Reading a nanobody's interface with a Lysinibacillus DUF2004 protein

An aspartate in a target loop sits at the heart of this site, approached by several nanobody residues at once and surrounded by other acidic side chains. The target is a DUF2004 domain-containing protein from an unclassified Lysinibacillus, possibly just one domain of it, and the binder is a 112-residue nanobody.

Target sequence: MIPLKNYQFHTSLFGELDVPVDKGLFKNFTITLAGKEIETSLDIFDGILNDDNQAIVQKFLEHIPEMYQKAKSTLFANCHTDSVIAYFIQYVTEVIDEDEDYQKYLLETLSMVAVEEITNEALIDVLEPRCIRISANQLHQLDCVFDFSLDENYSDELLVVYFDENFEVYSISHES

Starting binder: EVQLVESGGGLVQAGGSLRLSCVASGIKIRYKRMAWYRQPPGNERDWVATIYRDDTDYADSVKGRFTVSRDNAKNTLYLQMNSLEPEDTATYYCWDRRNKIWGQGTLVTVSS

The predicted pose of the binder on its target:
Amino acid sequence: MIPLKNYQFHTSLFGELDVPVDKGLFKNFTITLAGKEIETSLDIFDGILNDDNQAIVQKFLEHIPEMYQKAKSTLFANCHTDSVIAYFIQYVTEVIDEDEDYQKYLLETLSMVAVEEITNEALIDVLEPRCIRISANQLHQLDCVFDFSLDENYSDELLVVYFDENFEVYSISHES
Amino acid sequence: EVQLVESGGGLVQAGGSLRLSCVASGIKIRYKRMAWYRQPPGNERDWVATIYRDDTDYADSVKGRFTVSRDNAKNTLYLQMNSLEPEDTATYYCWDRRNKIWGQGTLVTVSS
């Protein structure tokens, strides 16, 4: 019988994790980021997992606050030019135009009095991280993925930001 | 607090119809991807139907017999089940994918 292997991770965001490696590295846990609890997961199946991956996962976990800020700034900087971000904003704008309750909620959240004041920048500014995933892409490279939304009770639209092993954004997608 | 409450299940003869309801609170189902699943006795939950905005989709086994719909004013999701077969016997659940919330379920028994 091959002995089970445990990976250990430590950050100020969650303290300590001790994760058994059994056909992969799988763990759901909560971190605190900017005063909010965010669901976080490790989802790396056995065929990709190696000792270098433990160090890469640890570095991703340590850099979550930096990547969060970089994600927000990247979305903000590209909210007029990136077609994926534009498509996400179009979905939100349709709901704003159609639903008086949603308009009221959003205006209160943005501290605005009229729908005409709402800008792309304002919408990006109030996006909240919903979950974070450390996984592997189809090229077997590890990535760290942030899901953003305005409010999961008013919309299922997500703006998803993908980070490579160098903590740089390599993809942005719209999921619904 | 998000809650989903299913109702409308019961005993029906093969060929009959039932309409299931799922009343939601804490969310606006108008803007949510909502689904129906079912769990036959002793089996896993199987996907039945999904609704998002004006788009609907169905499992092959129920296509043409079941219709998913919603009433936004009542914040209620529906599943109209026609031409019921004994194989449709299951506990039916509504599902809010984004919040990962299930209802408690409603039992449908189709007798031959």

Every structure and every change in binding described here is a computed prediction; none has been measured. Residues are numbered sequentially along each chain rather than by an antibody scheme, so the central aspartate is the target's Asp156. All replacements are in the binder and are made on the running best, initially the starting design.

Trial 1. Q: Binder Lys32 in CDR1 packs and forms a salt bridge with target Asp156, and hydrogen-bonds to the Glu152 backbone. Binder Tyr52 in CDR2 hydrogen-bonds to target Glu157 and rests on Ser176. If we make K32E/Y52K, do we lose affinity? A: Yes, predicted affinity falls sharply, and no reliable pose emerges. Glutamate would plausibly repel Asp156, though either replacement could be responsible.

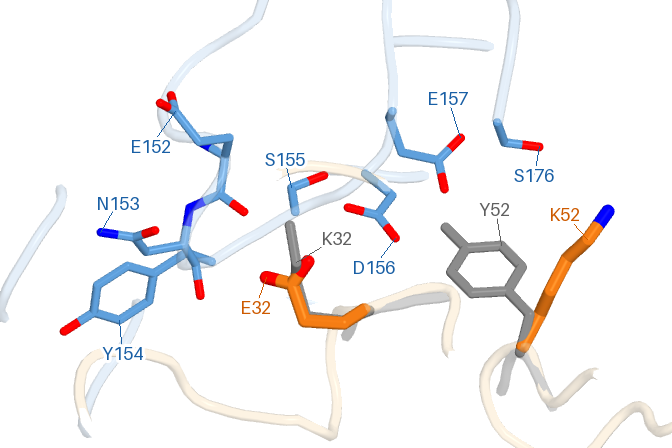
K32E/Y52K laid onto the starting pose beside target Asp156, Glu157 and Ser176, with old side chains gray, new ones orange and target residues blue. These views use one predicted model apiece and draw its polar contacts as dashes; the discussion ignores those that don't recur across predictions.

Trial 2. Q: K32I alone puts a branched hydrocarbon in place of the lysine paired with target Asp156. Would you keep this variant or drop it? A: Drop it; modelled binding suffers badly, with no dependable placement. Isoleucine offers neither a charge nor a side-chain hydrogen bond, suggesting that this position needs lysine's polar tip.

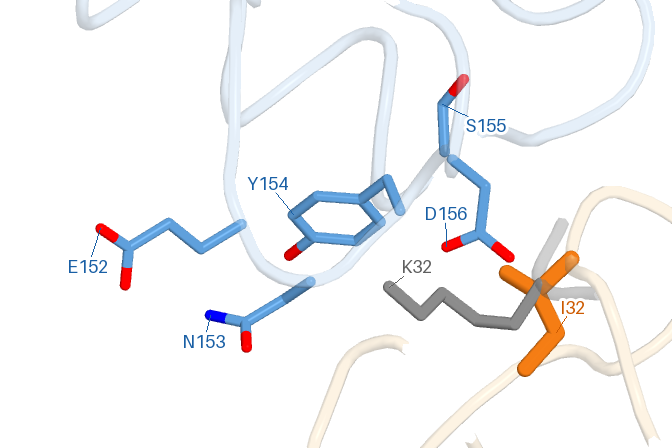
K32I beside the target loop from Glu152 to Asp156.

Trial 3. Q: Y52I/N99A removes the tyrosine that meets target Glu157 and Ser176, along with a CDR3 asparagine that hydrogen-bonds to target Asn153. Is this variant predicted to bind less or more avidly than the running best? A: Far less avidly, and its position is uncertain. Neither new side chain can hydrogen-bond, which may explain the loss, but their effects cannot be separated.

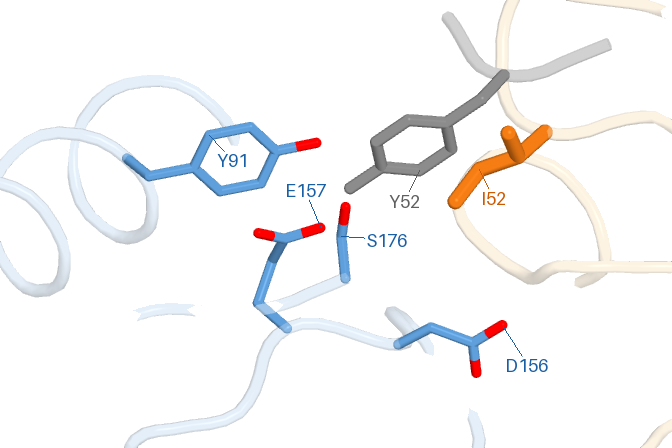
Y52I with target Tyr91, Glu157 and Ser176.

Trial 4. Q: Binder Tyr31 in CDR1 lies against target Val95 and Asp99, while Arg97 in CDR3 has no lasting target contact. Does Y31M/R97F cost us affinity? A: Yes, computed affinity drops steeply, leaving no trustworthy pose. Methionine may fit the helix less well than a flat ring, or Arg97 may help shape its own loop.

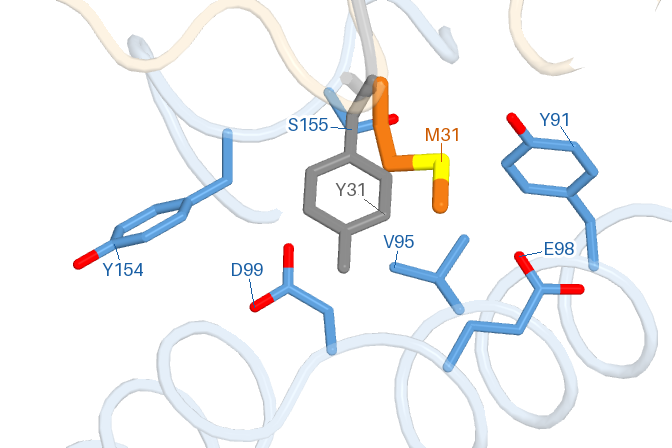
Y31M near target Val95, Glu98 and Asp99.

Trial 5. Q: Binder Gly26 in CDR1 uses its backbone to hydrogen-bond to target Asn153. Binder Arg98 in CDR3 lies against target Asp156 and Leu158 and hydrogen-bonds to the Asp156 backbone. Would you keep G26D/R98F or drop it? A: Drop it; predicted binding is much weaker, with no settled arrangement. Both replacements make the binder less positive, probably a handicap against so acidic a surface.

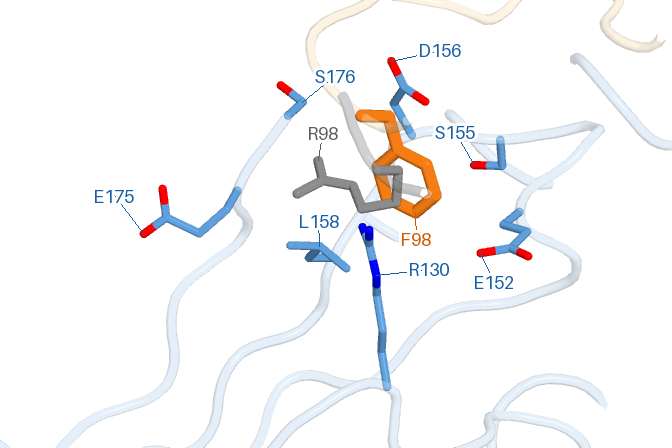
R98F among target Glu152, Asp156 and Leu158.

Trial 6. Q: Y31L/R98Y replaces the binder's ring on target Val95 and its arginine on target Asp156 and Leu158. Should we expect it to bind less or more avidly than the running best? A: Much less avidly, and the prediction cannot place it reliably. Tyrosine may be unable to reproduce arginine's charged hydrogen bond, although Leu31 could share the blame.

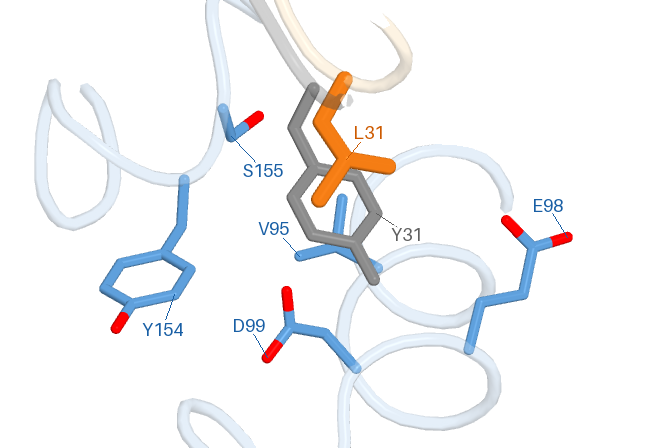
Y31L facing target Val95, Glu98 and Asp99.

Trial 7. Q: R97H/R98K changes two binder arginines, the first without a steady partner and the second bonded to the backbone of target Asp156. Do we lose affinity? A: Yes, a great deal in the prediction, and no convincing pose remains. Lysine preserves the charge at 98, so arginine's flat, multi-donor tip may matter, unless the harm comes from His97.

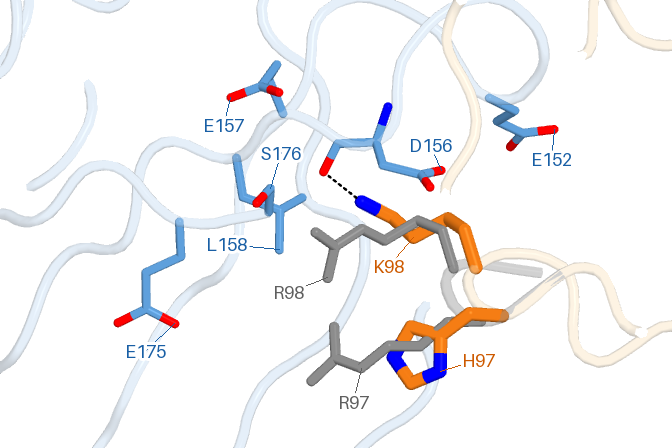
R97H/R98K with target Glu152, Asp156 and Leu158.

Trial 8. Q: N99R lengthens the CDR3 side chain that hydrogen-bonds to target Asn153. Would you keep it or drop it? A: Keep it; predicted binding improves greatly, and this becomes the running best. Arg99 retains a hydrogen bond to Asn153 and also lies against target Glu152. The likely benefit is extra reach, with a positive charge that suits the acidic loop.

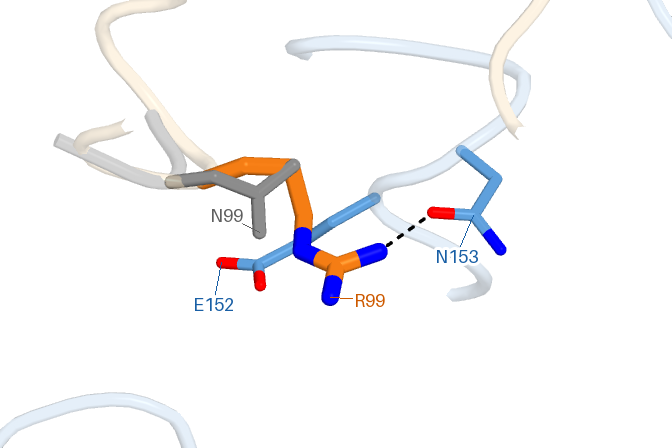
N99R beside target Glu152 and Asn153.

Trial 9. Q: Binder Gly26 now only grazes target Asn153. Binder Arg33 in CDR1 hydrogen-bonds through its backbone to target Asp156, and also bonds to the backbone of target Ser176. Is G26H/R33T predicted to bind less or more avidly than the running best? A: Far less avidly, without a credible pose. Threonine may be too short to reach Ser176, or losing glycine may strain CDR1.

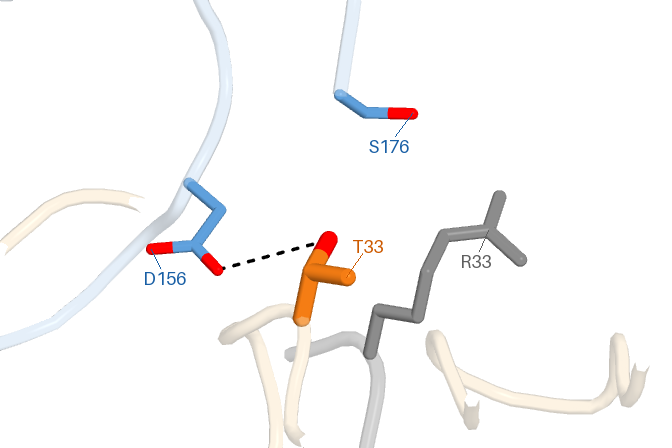
R33T near target Asp156 and Ser176.

Trial 10. Q: Binder Arg98 now touches target Glu152 as well as Asp156 and Leu158, and keeps its bond to the Asp156 backbone. If we make R98F alone, do we lose affinity? A: Yes, modelled affinity plunges and the placement becomes unreliable. A nonpolar ring might suit Leu158, but it presumably cannot replace the hydrogen bond or complement the neighbouring acids.

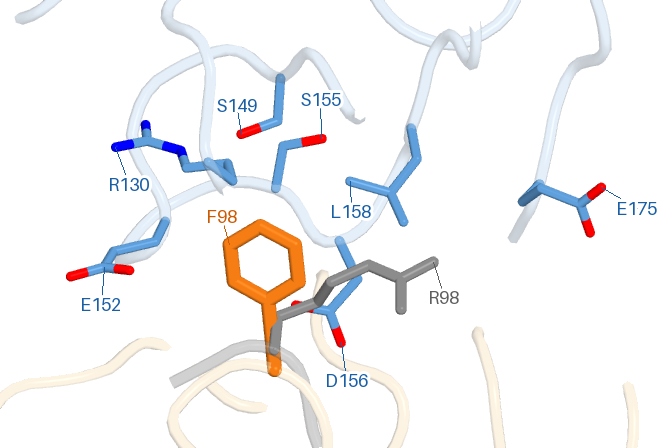
R98F with target Glu152, Asp156 and Leu158.

Trial 11. Q: Binder Tyr31 now rests on target Val95, hydrogen-bonds to Glu98 and pairs backbone to backbone with Asp156. Binder Asp55 in CDR2 has no regular partner on the target. Would you keep Y31F/D55K or drop it? A: Keep it; predicted binding improves, and both replacements join Arg99 in the running best. Phe31 lies along target Glu94, Val95 and Glu98, while Lys55 makes no steady contact. Binder Arg30 gains packing on target Glu98, and binder Arg53 a salt bridge to target Glu157. The ring may seat better without its hydroxyl, or the charge reversal may help from a distance; neither is tested alone.

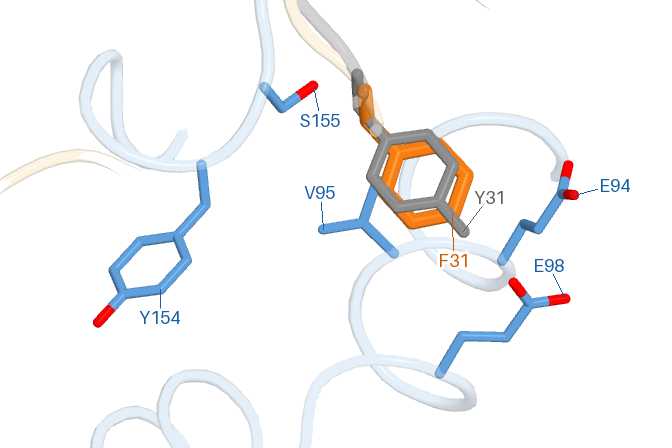
Y31F against target Glu94, Val95 and Glu98.

Trial 12. Q: Y52W/R99L replaces the binder's tyrosine at target Glu157 and Ser176 and its arginine at target Glu152 and Asn153. Should it bind less or more avidly than the running best? A: Less avidly, by the prediction. Trp52 touches target Tyr91 and Ser176 and Leu99 still touches Glu152, but both hydrogen bonds vanish, a likely cause. Binder Gly26 regains its bond to Asn153, yet Arg30 loses packing on target Glu98, and Lys32 on target Tyr154 and Ser155.

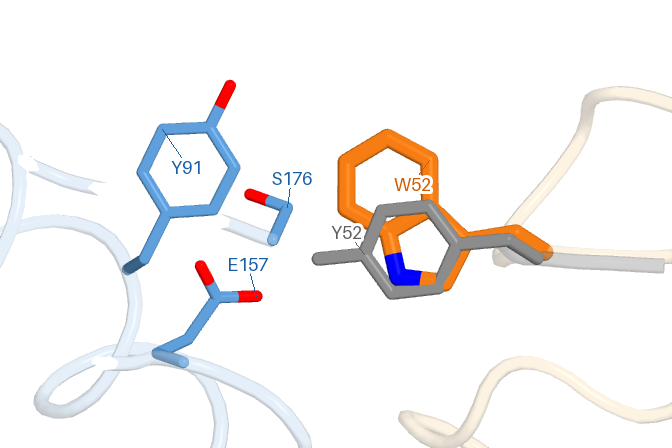
Y52W among target Tyr91, Glu157 and Ser176.

Trial 13. Q: R98W puts the largest ring where the binder's arginine meets target Glu152, Asp156 and Leu158. Do we lose affinity? A: Yes, predicted affinity falls heavily, with no well-defined pose. Tryptophan can donate a hydrogen bond, but it probably lacks the shape and charge this spot favors.

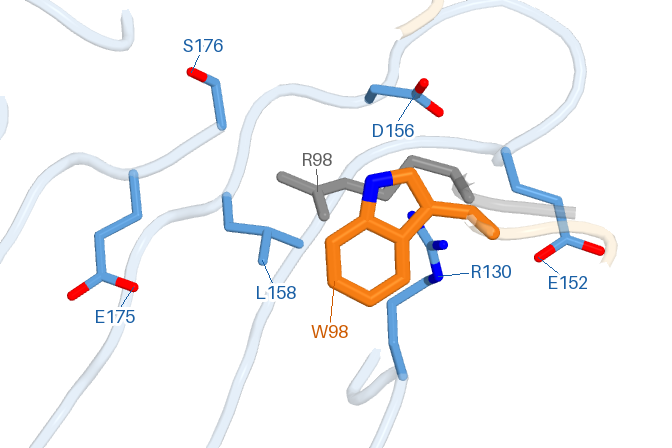
R98W beside target Glu152, Asp156 and Leu158.

Trial 14. Q: F31N puts a small polar amide in place of the binder's ring on target Glu94, Val95 and Glu98. Would you keep it or drop it? A: Drop it; computed binding suffers severely and no firm pose is found. Asparagine likely covers too little of Val95 and the hydrocarbon stems of the glutamates.

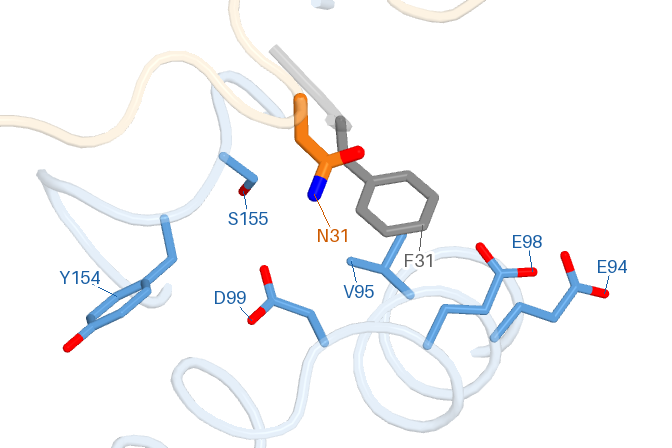
F31N facing target Glu94, Val95 and Glu98.

Trial 15. Q: Y52L alone replaces the binder tyrosine that bonds to target Glu157 and rests on Ser176. Is it predicted to bind less or more avidly than the running best? A: Much less avidly. Leu52 still touches Ser176 but has no bond to Glu157, suggesting that packing alone cannot substitute for tyrosine's ring and hydroxyl.

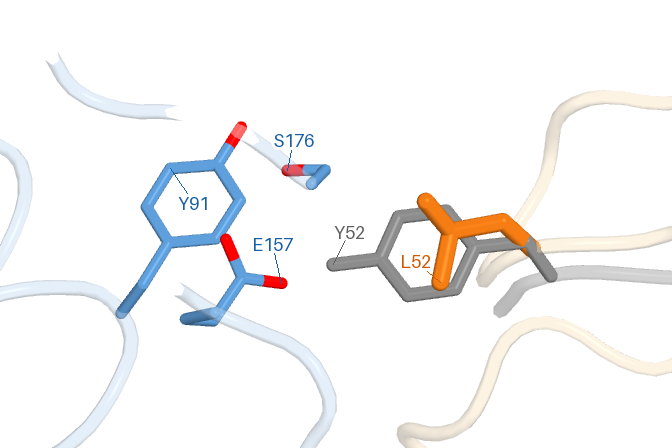
Y52L with target Tyr91, Glu157 and Ser176.

Trial 16. Q: F31W/Y52M enlarges the binder's ring on target Glu94, Val95 and Glu98 and replaces its tyrosine at target Glu157 and Ser176. Do we lose affinity? A: Yes, predicted affinity falls a long way. Trp31 touches Val95, Glu98 and target Asp99, hydrogen-bonding to the last, while Met52 touches only Ser176. Binder Lys28 gains packing on target Asp101, and Arg30 trades packing on Glu98 for a bond to its backbone. Target Glu157 loses both Tyr52's hydrogen bond and Arg53's salt bridge, a plausible cause, though Trp31 may contribute.

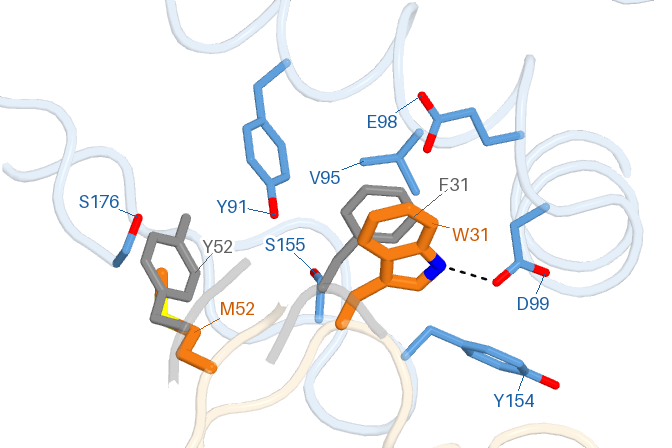
F31W/Y52M with target Val95, Glu98, Asp99 and Ser176.

The overall best comes from trial 11 and carries Y31F/D55K/N99R. It is predicted to bind far better than the start, with moderate confidence in its modelled interface.

Final binder: EVQLVESGGGLVQAGGSLRLSCVASGIKIRFKRMAWYRQPPGNERDWVATIYRDKTDYADSVKGRFTVSRDNAKNTLYLQMNSLEPEDTATYYCWDRRRKIWGQGTLVTVSS

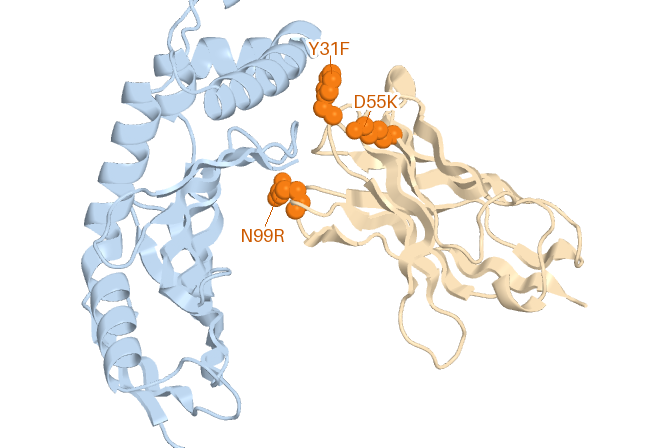
The whole final complex, with the target pale blue, the binder pale orange and the side chains that differ from the start as orange spheres.

What does this target want? The predictions favor long, positive hydrogen-bond donors around its loop from Glu152 to Glu157: binder Lys32 on Asp156, Arg98 at the Asp156 backbone and Leu158, and Arg99 on Glu152 and Asn153. They also favor two rings, Phe31 against the helix at target Val95 and Tyr52 bonded to target Glu157. Binder Lys28, Arg30, Arg53 and Lys100 add salt bridges and Arg33 a backbone bond, but their individual value, like that of Lys55, is untested.

The predictions argue against removing the charge at 32, putting rings at 98, shrinking 31 to a small polar residue, or giving 52 a side chain that loses the bond to Glu157. On this acidic surface, they favor packing that comes with the hydrogen bonds of binder positions 32, 52, 98 and 99 intact.